# Substitutions in a minibinder against S-adenosylmethionine decarboxylase proenzyme

The binder covered a surface formed by two helical stretches and neighboring loops, where nonpolar side chains lay among charged ones. This surface belonged to S-adenosylmethionine decarboxylase proenzyme from a marine sediment metagenome, possibly represented here by a single domain. All structures and binding effects were computed, and none was tested by experiment.

Target sequence: MAILIIGGKARRNKEVLHDHDVLREWMPELCRLIGMKPVGDVHIQPYGHWEGGAPSAVQFVEESAILIHTYPERDYIEFVLHSCKAIPGEGPEGGPVTDAIVAQLALDVRERHYLGSFNWRTLSQ

Starting binder sequence: MTIEEAYQKAIPIMADYRKATKEEVLPVYEAVKDYVEKNPDDERAKGYLKNLEMVLERAEEKEARQ

In silico complex, binder last:
Amino acid sequence: MAILIIGGKARRNKEVLHDHDVLREWMPELCRLIGMKPVGDVHIQPYGHWEGGAPSAVQFVEESAILIHTYPERDYIEFVLHSCKAIPGEGPEGGPVTDAIVAQLALDVRERHYLGSFNWRTLSQ
Amino acid sequence: MTIEEAYQKAIPIMADYRKATKEEVLPVYEAVKDYVEKNPDDERAKGYLKNLEMVLERAEEKEARQ
Repeated sequence: MAILIIGGKARRNKEVLHDHDVLREWMPELCRLIGMKPVGDVHIQPYGHWEGGAPSAVQFVEESAILIHTYPERDYIEFVLHSCKAIPGEGPEGGPVTDAIVAQLALDVRERHYLGSFNWRTLSQ
Repeated sequence: MTIEEAYQKAIPIMADYRKATKEEVLPVYEAVKDYVEKNPDDERAKGYLKNLEMVLERAEEKEARQ
């Protein structure tokens, strides 16, 4: 099990922060890019005073979920990536998943937290 | 090409992966793949290889539709 949390200001592709149709199309493609196969449709929960509401979104993947919160008025986005397994190549100092997310938005990363995986089966032995 | 040079070339490819052509992706993919074959314990490189495999597959599908 691993958790990756990334928060930052987007400098590119800012339509994903507020355009629900763009976000709905983008999330499954992001999942494929980082090697996490999307399962089912993305769920978008609008909130706030933006036209149509600023989105919170969840995309389930085969072994977990990716959650996004956006703050379009601040060009800000938060990712929470959960995987029942290790996130491939990802670690405390970064990795290819972080780099792909950063590249997609030209993200000015303000917070990043990585919680490493733990295999409960080996702990029970 | 060094593995760090390959990572630096992979980043802009991932940024515009929808526009990435097979000609752009393949040399970077092959460099990372060759590195992983020689360094099978490097998990960071394997993660990049997985990313580039998805981008290459998309580029090949796009070319095949022409």

The 66-residue binder met the target through its first helix, the following loop and its third helix. Each step was made on the baseline, meaning the best design so far, and compared with it.

## Lysine in place of Arg58

The first step put lysine in place of Arg58, a third-helix residue that only grazed the target's Glu29. Predicted binding was essentially unchanged, and the baseline stayed. Lysine made no lasting target contact, so the original touch probably contributed little.

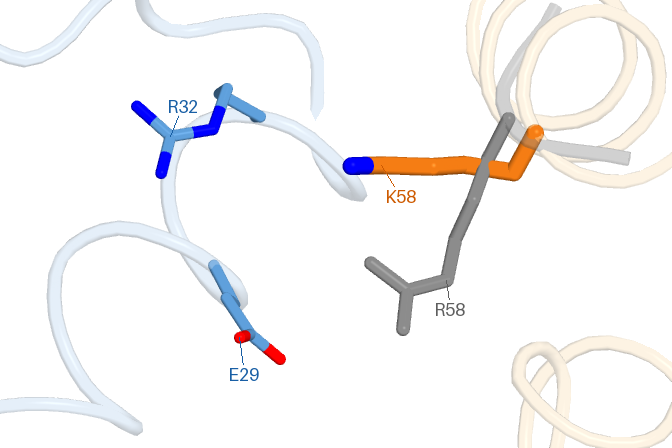
Lysine in place of binder Arg58 near target Glu29 and Arg32, with the old side chain gray, the new one orange and target residues blue. Each close-up shows one of several predicted models, with close polar atoms joined by dashes; the description keeps to bonds found in a majority of the models.

## Tryptophan in place of Ile11

In the binder's first helix, Ile11 lightly touched the target's Ala103. With tryptophan there, the design ranked lower and was dropped. It could not be placed reliably on the target, so crowding by the large ring was only a possible explanation.

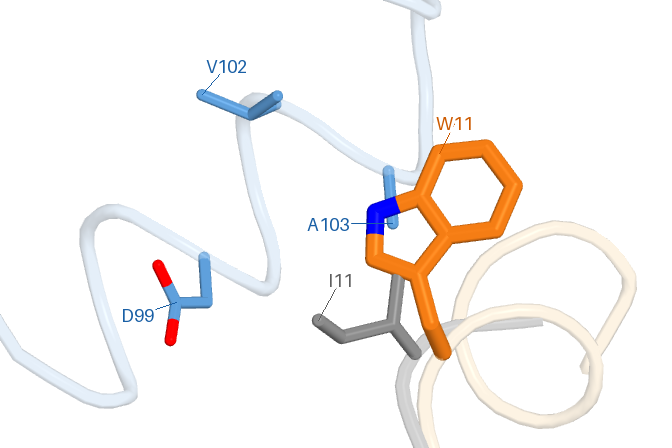
Tryptophan in place of binder Ile11, with target Asp99, Val102 and Ala103.

## Histidine in place of Glu43

Glu43, in the third helix, brushed Gly89 in a target loop. Histidine had a neutral predicted effect and was not kept. It brushed the same glycine, suggesting that the negative charge mattered little at this edge.

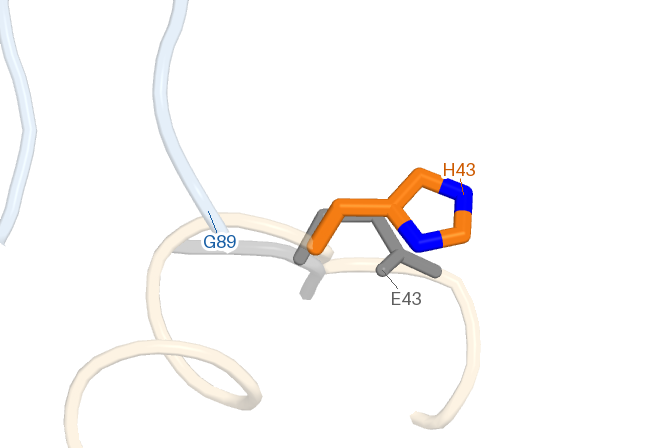
Histidine in place of binder Glu43, beside target Gly89.

## Glutamine in place of Met14, tryptophan in place of Ala15

Both substitutions fell in the first helix. Met14 lay against target Leu33, Asp99 and Ala100, Ala15 lay against target Ala103, and both made backbone hydrogen bonds with target Gln104.

The pair scored below the baseline and was discarded. No dependable binding arrangement emerged. Added polarity at 14 or added bulk at 15 could have disturbed the close fit, but their effects could not be separated.

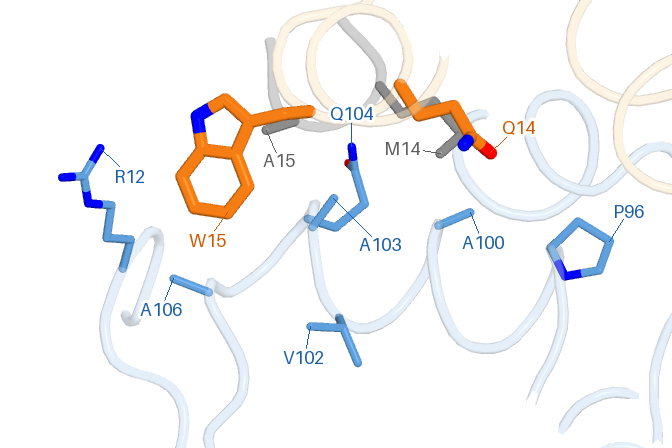
Glutamine and tryptophan in place of binder Met14 and Ala15, with target residues including Ala100, Ala103 and Gln104.

## Tyrosine in place of Arg18

This step put tyrosine in place of Arg18, a loop residue that formed a salt bridge with target Glu29. The design ranked about level, leaving the baseline as it was.

Tyrosine had no persistent target contact, although binder Ala15 gained a backbone hydrogen bond to target Arg12, and binder Tyr17 bonded to the backbone of target Glu29. These may have compensated, or the bridge may have been worth little.

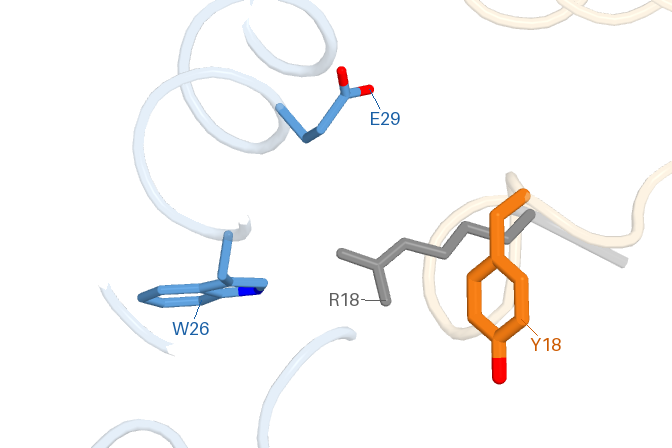
Tyrosine in place of binder Arg18, near target Trp26 and Glu29.

## Glutamine in place of Asn51

Asn51, in the third helix, hydrogen-bonded to the backbone of target Pro96. Glutamine in its place was predicted to stabilize the complex, and this design became the baseline.

Gln51 kept the bond and also rested against the proline. Its extra methylene probably added nonpolar contact while preserving the amide. The gain came even though binder Met14 lost packing against target Asp99 and Ala100, and binder Tyr48 against target Asp99.

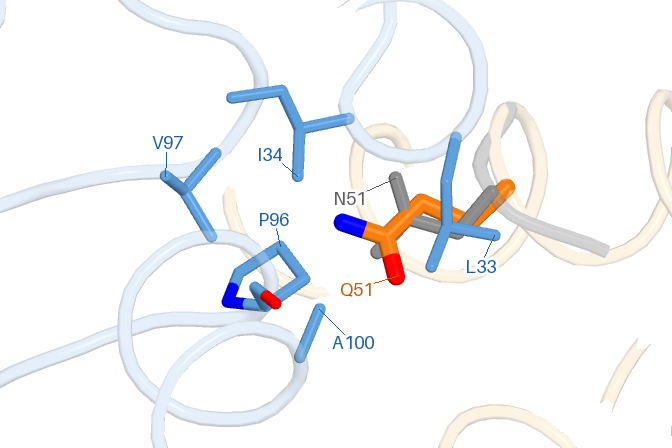
Glutamine in place of binder Asn51, with target Leu33, Ile34, Pro96, Val97 and Ala100.

## Threonine in place of Arg44, valine in place of Gln51

In this baseline, Arg44 of the third helix only skimmed target Gly89, Gly95, Pro96 and Asp99, while Gln51 bonded to and lay against Pro96. The predicted effect of threonine and valine together was negative, and neither was retained.

Thr44 hydrogen-bonded to the backbone of target Gly89, and Val51 touched target Leu33. Binder Met14 regained its lost packing, and binder Lys50 bonded to the backbone of target Gly35. Valine's inability to bond to Pro96 was a plausible cost, though threonine may have shared responsibility.

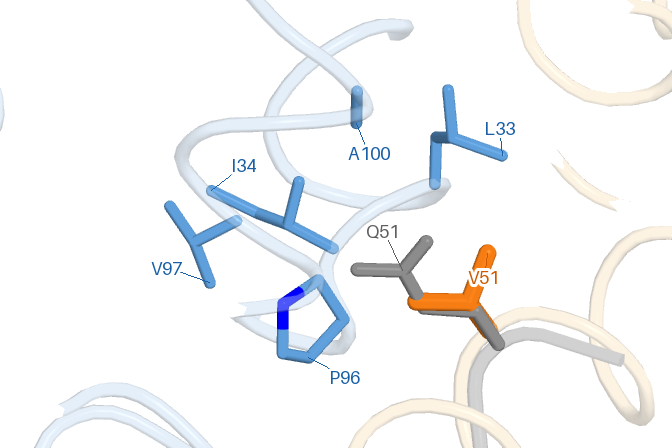
Valine in place of binder Gln51, with target Leu33, Ile34, Pro96, Val97 and Ala100.

## Valine in place of Arg18

Here valine took the place of the loop's Arg18, which lay against target Glu29 and formed a salt bridge with it. Predicted binding hardly moved, so arginine stayed. Like tyrosine, valine had no regular target contact. The bridge therefore seemed dispensable, perhaps because water competes well for such charges.

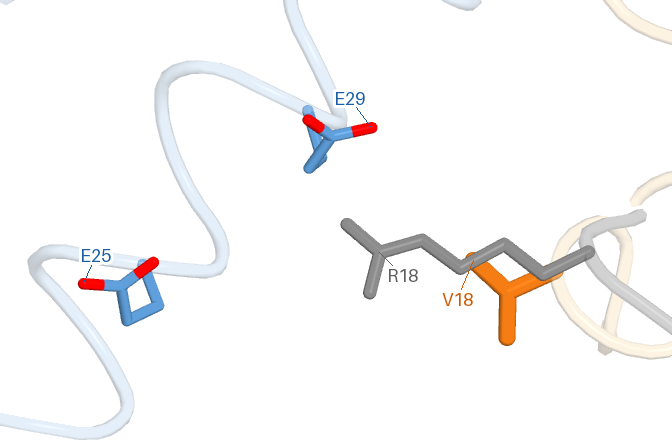
Valine in place of binder Arg18, near target Glu25 and Glu29.

## Phenylalanine in place of Met54

Met54, in the third helix, rested on target Leu33 in this baseline. Predicted binding was stronger with phenylalanine, which was carried forward.

The ring covered both Leu33 and the neighboring target Arg32. A broad, rigid face probably suited the leucine and the arginine's long side chain better than flexible methionine did. Binder Arg18 lost its salt bridge, again suggesting that the bridge was optional.

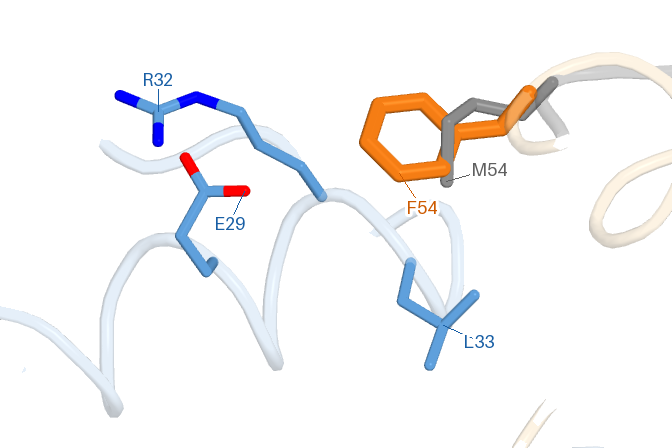
Phenylalanine in place of binder Met54, with target Glu29, Arg32 and Leu33.

## Serine in place of Ala15, tyrosine in place of Arg44

Ala15 in the first helix now touched target Ala103 and made a backbone hydrogen bond to target Arg12, while Arg44 in the third remained only loosely engaged. Serine and tyrosine together were predicted to destabilize the complex and were set aside.

Ser15 still touched Ala103 and bonded to its backbone. Tyr44 lay against target Gly95 and Pro96 and bonded to Asp99. Binder Met14 and Arg18 also recovered contacts. However, the bond to Arg12 disappeared, binder Tyr17 left target Leu33, and binder Gln51 lost a contact it had acquired with target Ile34. Those losses may have outweighed the gains, with neither substitution singled out.

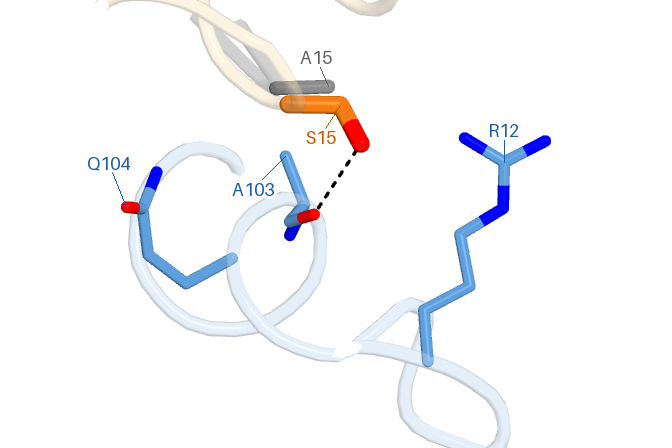
Serine in place of binder Ala15, with target Arg12, Ala103 and Gln104.

## Histidine in place of Tyr48, glutamine in place of Phe54

Both substitutions altered third-helix aromatics. Tyr48 lay against target Pro96 and hydrogen-bonded to Asp99, and Phe54 covered target Arg32 and Leu33. The design scored far below the baseline and was abandoned.

His48 preserved tyrosine's contacts and also packed against Asp99, whereas Gln54 scarcely reached its partners. Binder Met14 and Arg44 gained packing, but binder Lys50 and Gln51 lost their hold on target Gly35 and Ile34, respectively. Losing the ring at 54 was a likely contributor, although histidine was never tested alone.

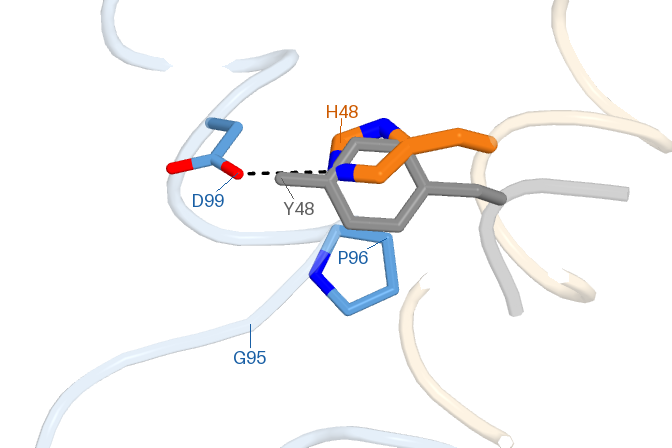
Histidine in place of binder Tyr48, with target Gly95, Pro96 and Asp99.

## Aspartate in place of Phe54

This step changed only Phe54, the ring over target Arg32 and Leu33, to aspartate. Predicted binding was weaker, so phenylalanine remained.

Asp54 made only glancing contact with Leu33 and formed no salt bridge with Arg32, while binder Met14 gained contact with the leucine. The patch apparently rewarded nonpolar coverage, which a short, charged side chain could not supply.

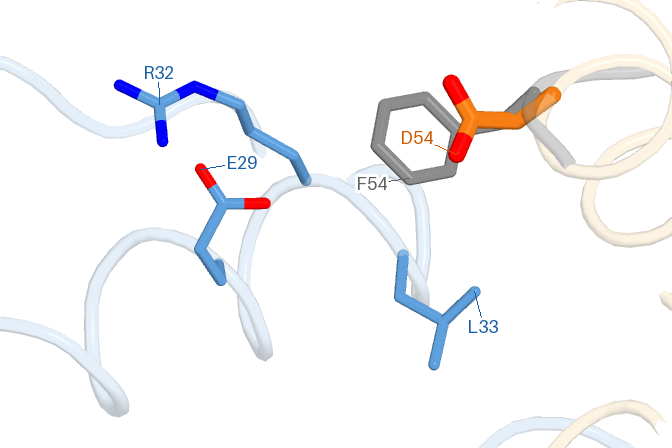
Aspartate in place of binder Phe54, with target Glu29, Arg32 and Leu33.

## Threonine in place of Tyr17, alanine in place of Glu23

The loop's Tyr17 hydrogen-bonded to target Glu29 and leaned on Leu33, while Glu23 in the second helix had no consistent target contact. With threonine and alanine, the design ranked higher and became the baseline.

Thr17 kept the Leu33 contact without the hydrogen bond, Ala23 remained off the interface, and binder Gln51 lost contact with target Ile34. The contacts did not explain the gain. A better-seated loop or alanine's preference for helices might have helped.

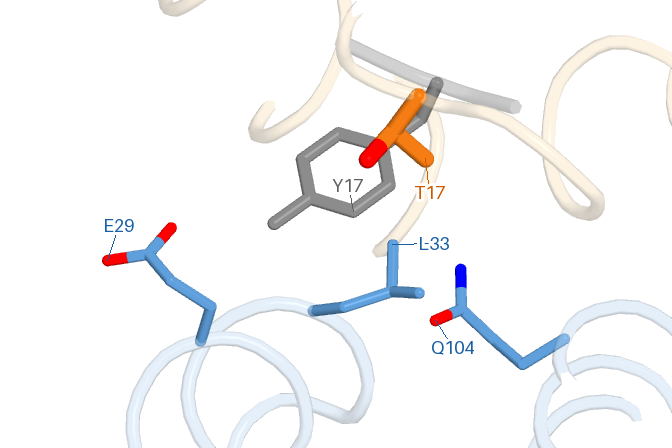
Threonine in place of binder Tyr17, with target Glu29, Leu33 and Gln104.

## Tyrosine in place of Phe54, phenylalanine in place of Arg58

Phe54 still covered target Arg32 and Leu33. A helical turn away, Arg58 now formed a salt bridge with target Glu29 but sat near the like charge of Arg32. Tyrosine and phenylalanine together left predicted binding about the same and were not adopted.

Tyr54 preserved the ring contacts and added a hydrogen bond to Glu29, while Phe58 found no stable partner. The new bond and the removal of repulsion may have balanced the lost bridge.

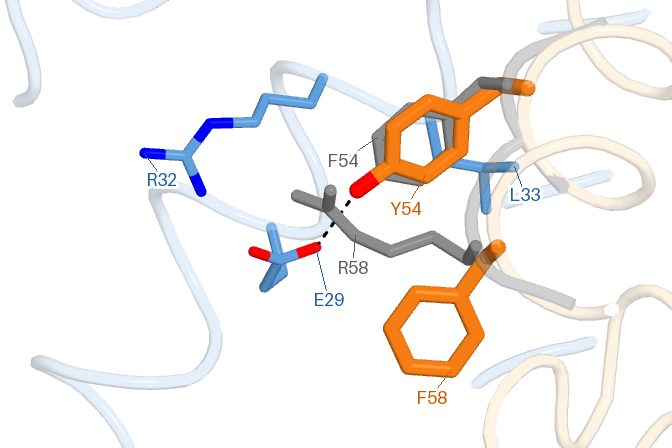
Tyrosine and phenylalanine in place of binder Phe54 and Arg58, with target Glu29, Arg32 and Leu33.

## Arginine in place of Glu43

Arginine reversed the charge of Glu43, which still just reached target Gly89. The design scored on a par with the baseline, which stood. Arg43 grazed target Ala86, Ile87, Gly89 and Glu90 without forming a salt bridge. As with histidine, the position seemed too peripheral to matter much.

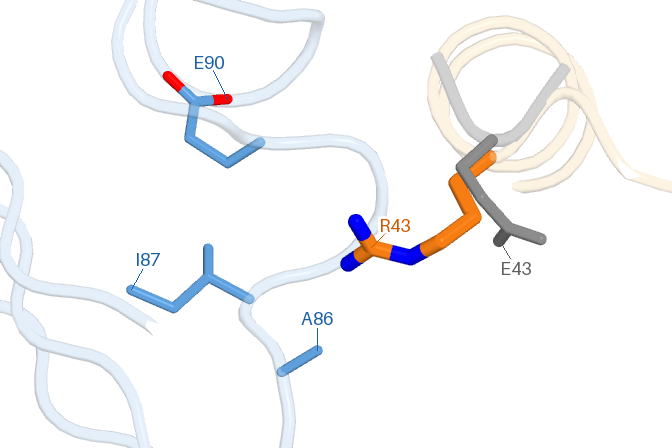
Arginine in place of binder Glu43, near target Ala86, Ile87 and Glu90.

## Isoleucine in place of Lys50, serine in place of Glu53

In the third helix, Lys50 rested against target Gly35, and Glu53 made no sustained target contact. The predicted effect of isoleucine and serine together was positive, and both entered the baseline.

Ile50 settled against target Pro88, while Ser53 stayed clear of the target. In the binder's first helix, Ile11 gained contact with target Asp99, and Met14 with target Leu33 and Ala100. A branched hydrocarbon plausibly suited the proline ring and helped seat the binder, but its contribution was not isolated from serine's.

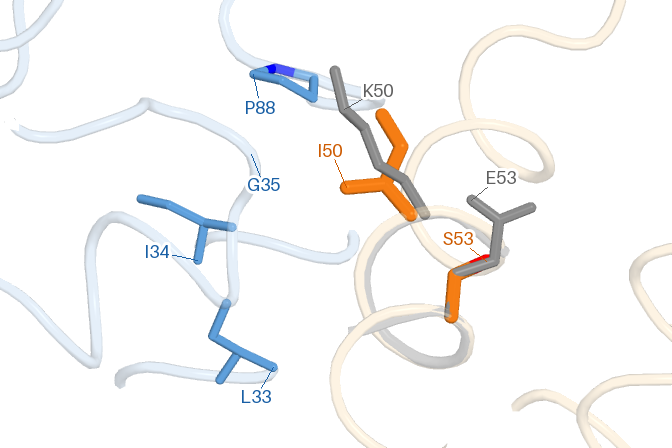
Isoleucine and serine in place of binder Lys50 and Glu53, with target Leu33, Ile34, Gly35 and Pro88.

## Arginine in place of both Glu43 and Lys62

This step put arginine at two third-helix positions: Glu43, which brushed target Gly89, and Lys62, which had no enduring target contact. The design ranked lower, and the baseline held.

Arg43 skimmed the same target loop as before, and Arg62 stayed unengaged, so the contacts offered no explanation. Arginine at 43 had been neutral alone, but on an earlier baseline, so the loss could not be firmly assigned to position 62.

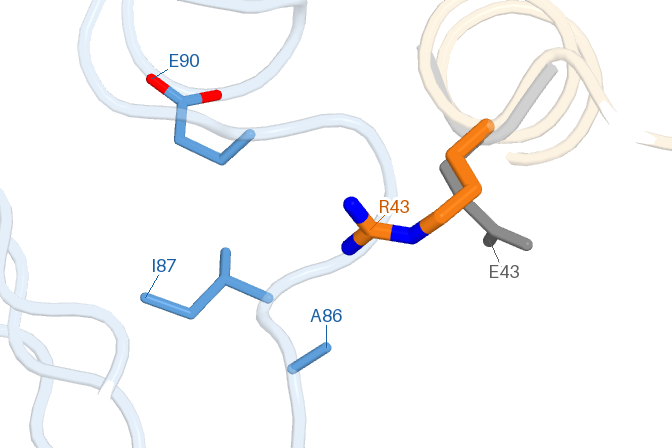
Arginine in place of binder Glu43, with target Ala86, Ile87 and Glu90.

## The resulting design

The best design carried Thr17, Ala23, Ile50, Gln51, Ser53 and Phe54. It ranked far above the starting binder, and its interface was predicted with confidence.

Final binder sequence: MTIEEAYQKAIPIMADTRKATKAEVLPVYEAVKDYVEKNPDDERAKGYLIQLSFVLERAEEKEARQ

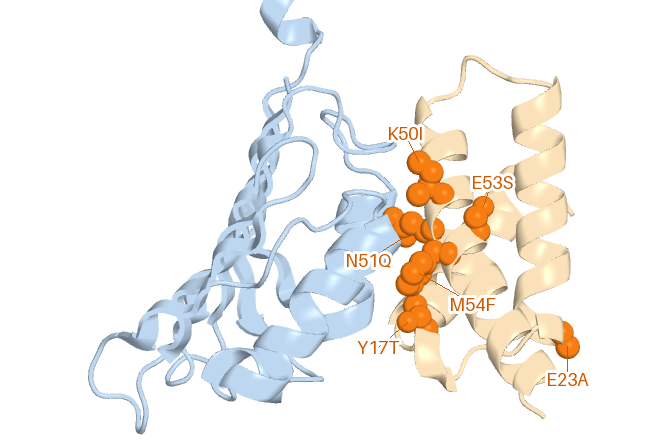
The whole final complex, with the target pale blue, the binder pale orange and side chains that differ from the start as orange spheres.

## What the predictions favored on this surface

The predictions favored nonpolar coverage around target Leu33, which binder Met14, Thr17, Gln51 and Phe54 all touched in the final model. The clearest preferences were for an aromatic ring at binder position 54, spanning target Arg32 and Leu33, and glutamine at 51, bonding to the backbone of target Pro96 while lying against Leu33, Ile34 and the proline itself. Binder Tyr48 added a ring against Pro96 and a hydrogen bond to Asp99. Isoleucine at 50 and compact threonine at 17 were favored too, though each only as part of a pair.

Along the binder's first helix, the predictions supported keeping Ile11, Met14 and small Ala15 against target Asp99, Ala100 and Ala103, respectively. They disfavored tryptophan at 11, glutamine at 14 combined with tryptophan at 15, and aspartate at 54. Paired substitutions that put glutamine at 54, valine at 51 or serine at 15 also fared worse. Charges at binder positions 18, 43 and 58 appeared to matter little, so the predictions gave close packing and the bond to the Pro96 backbone priority over peripheral salt bridges.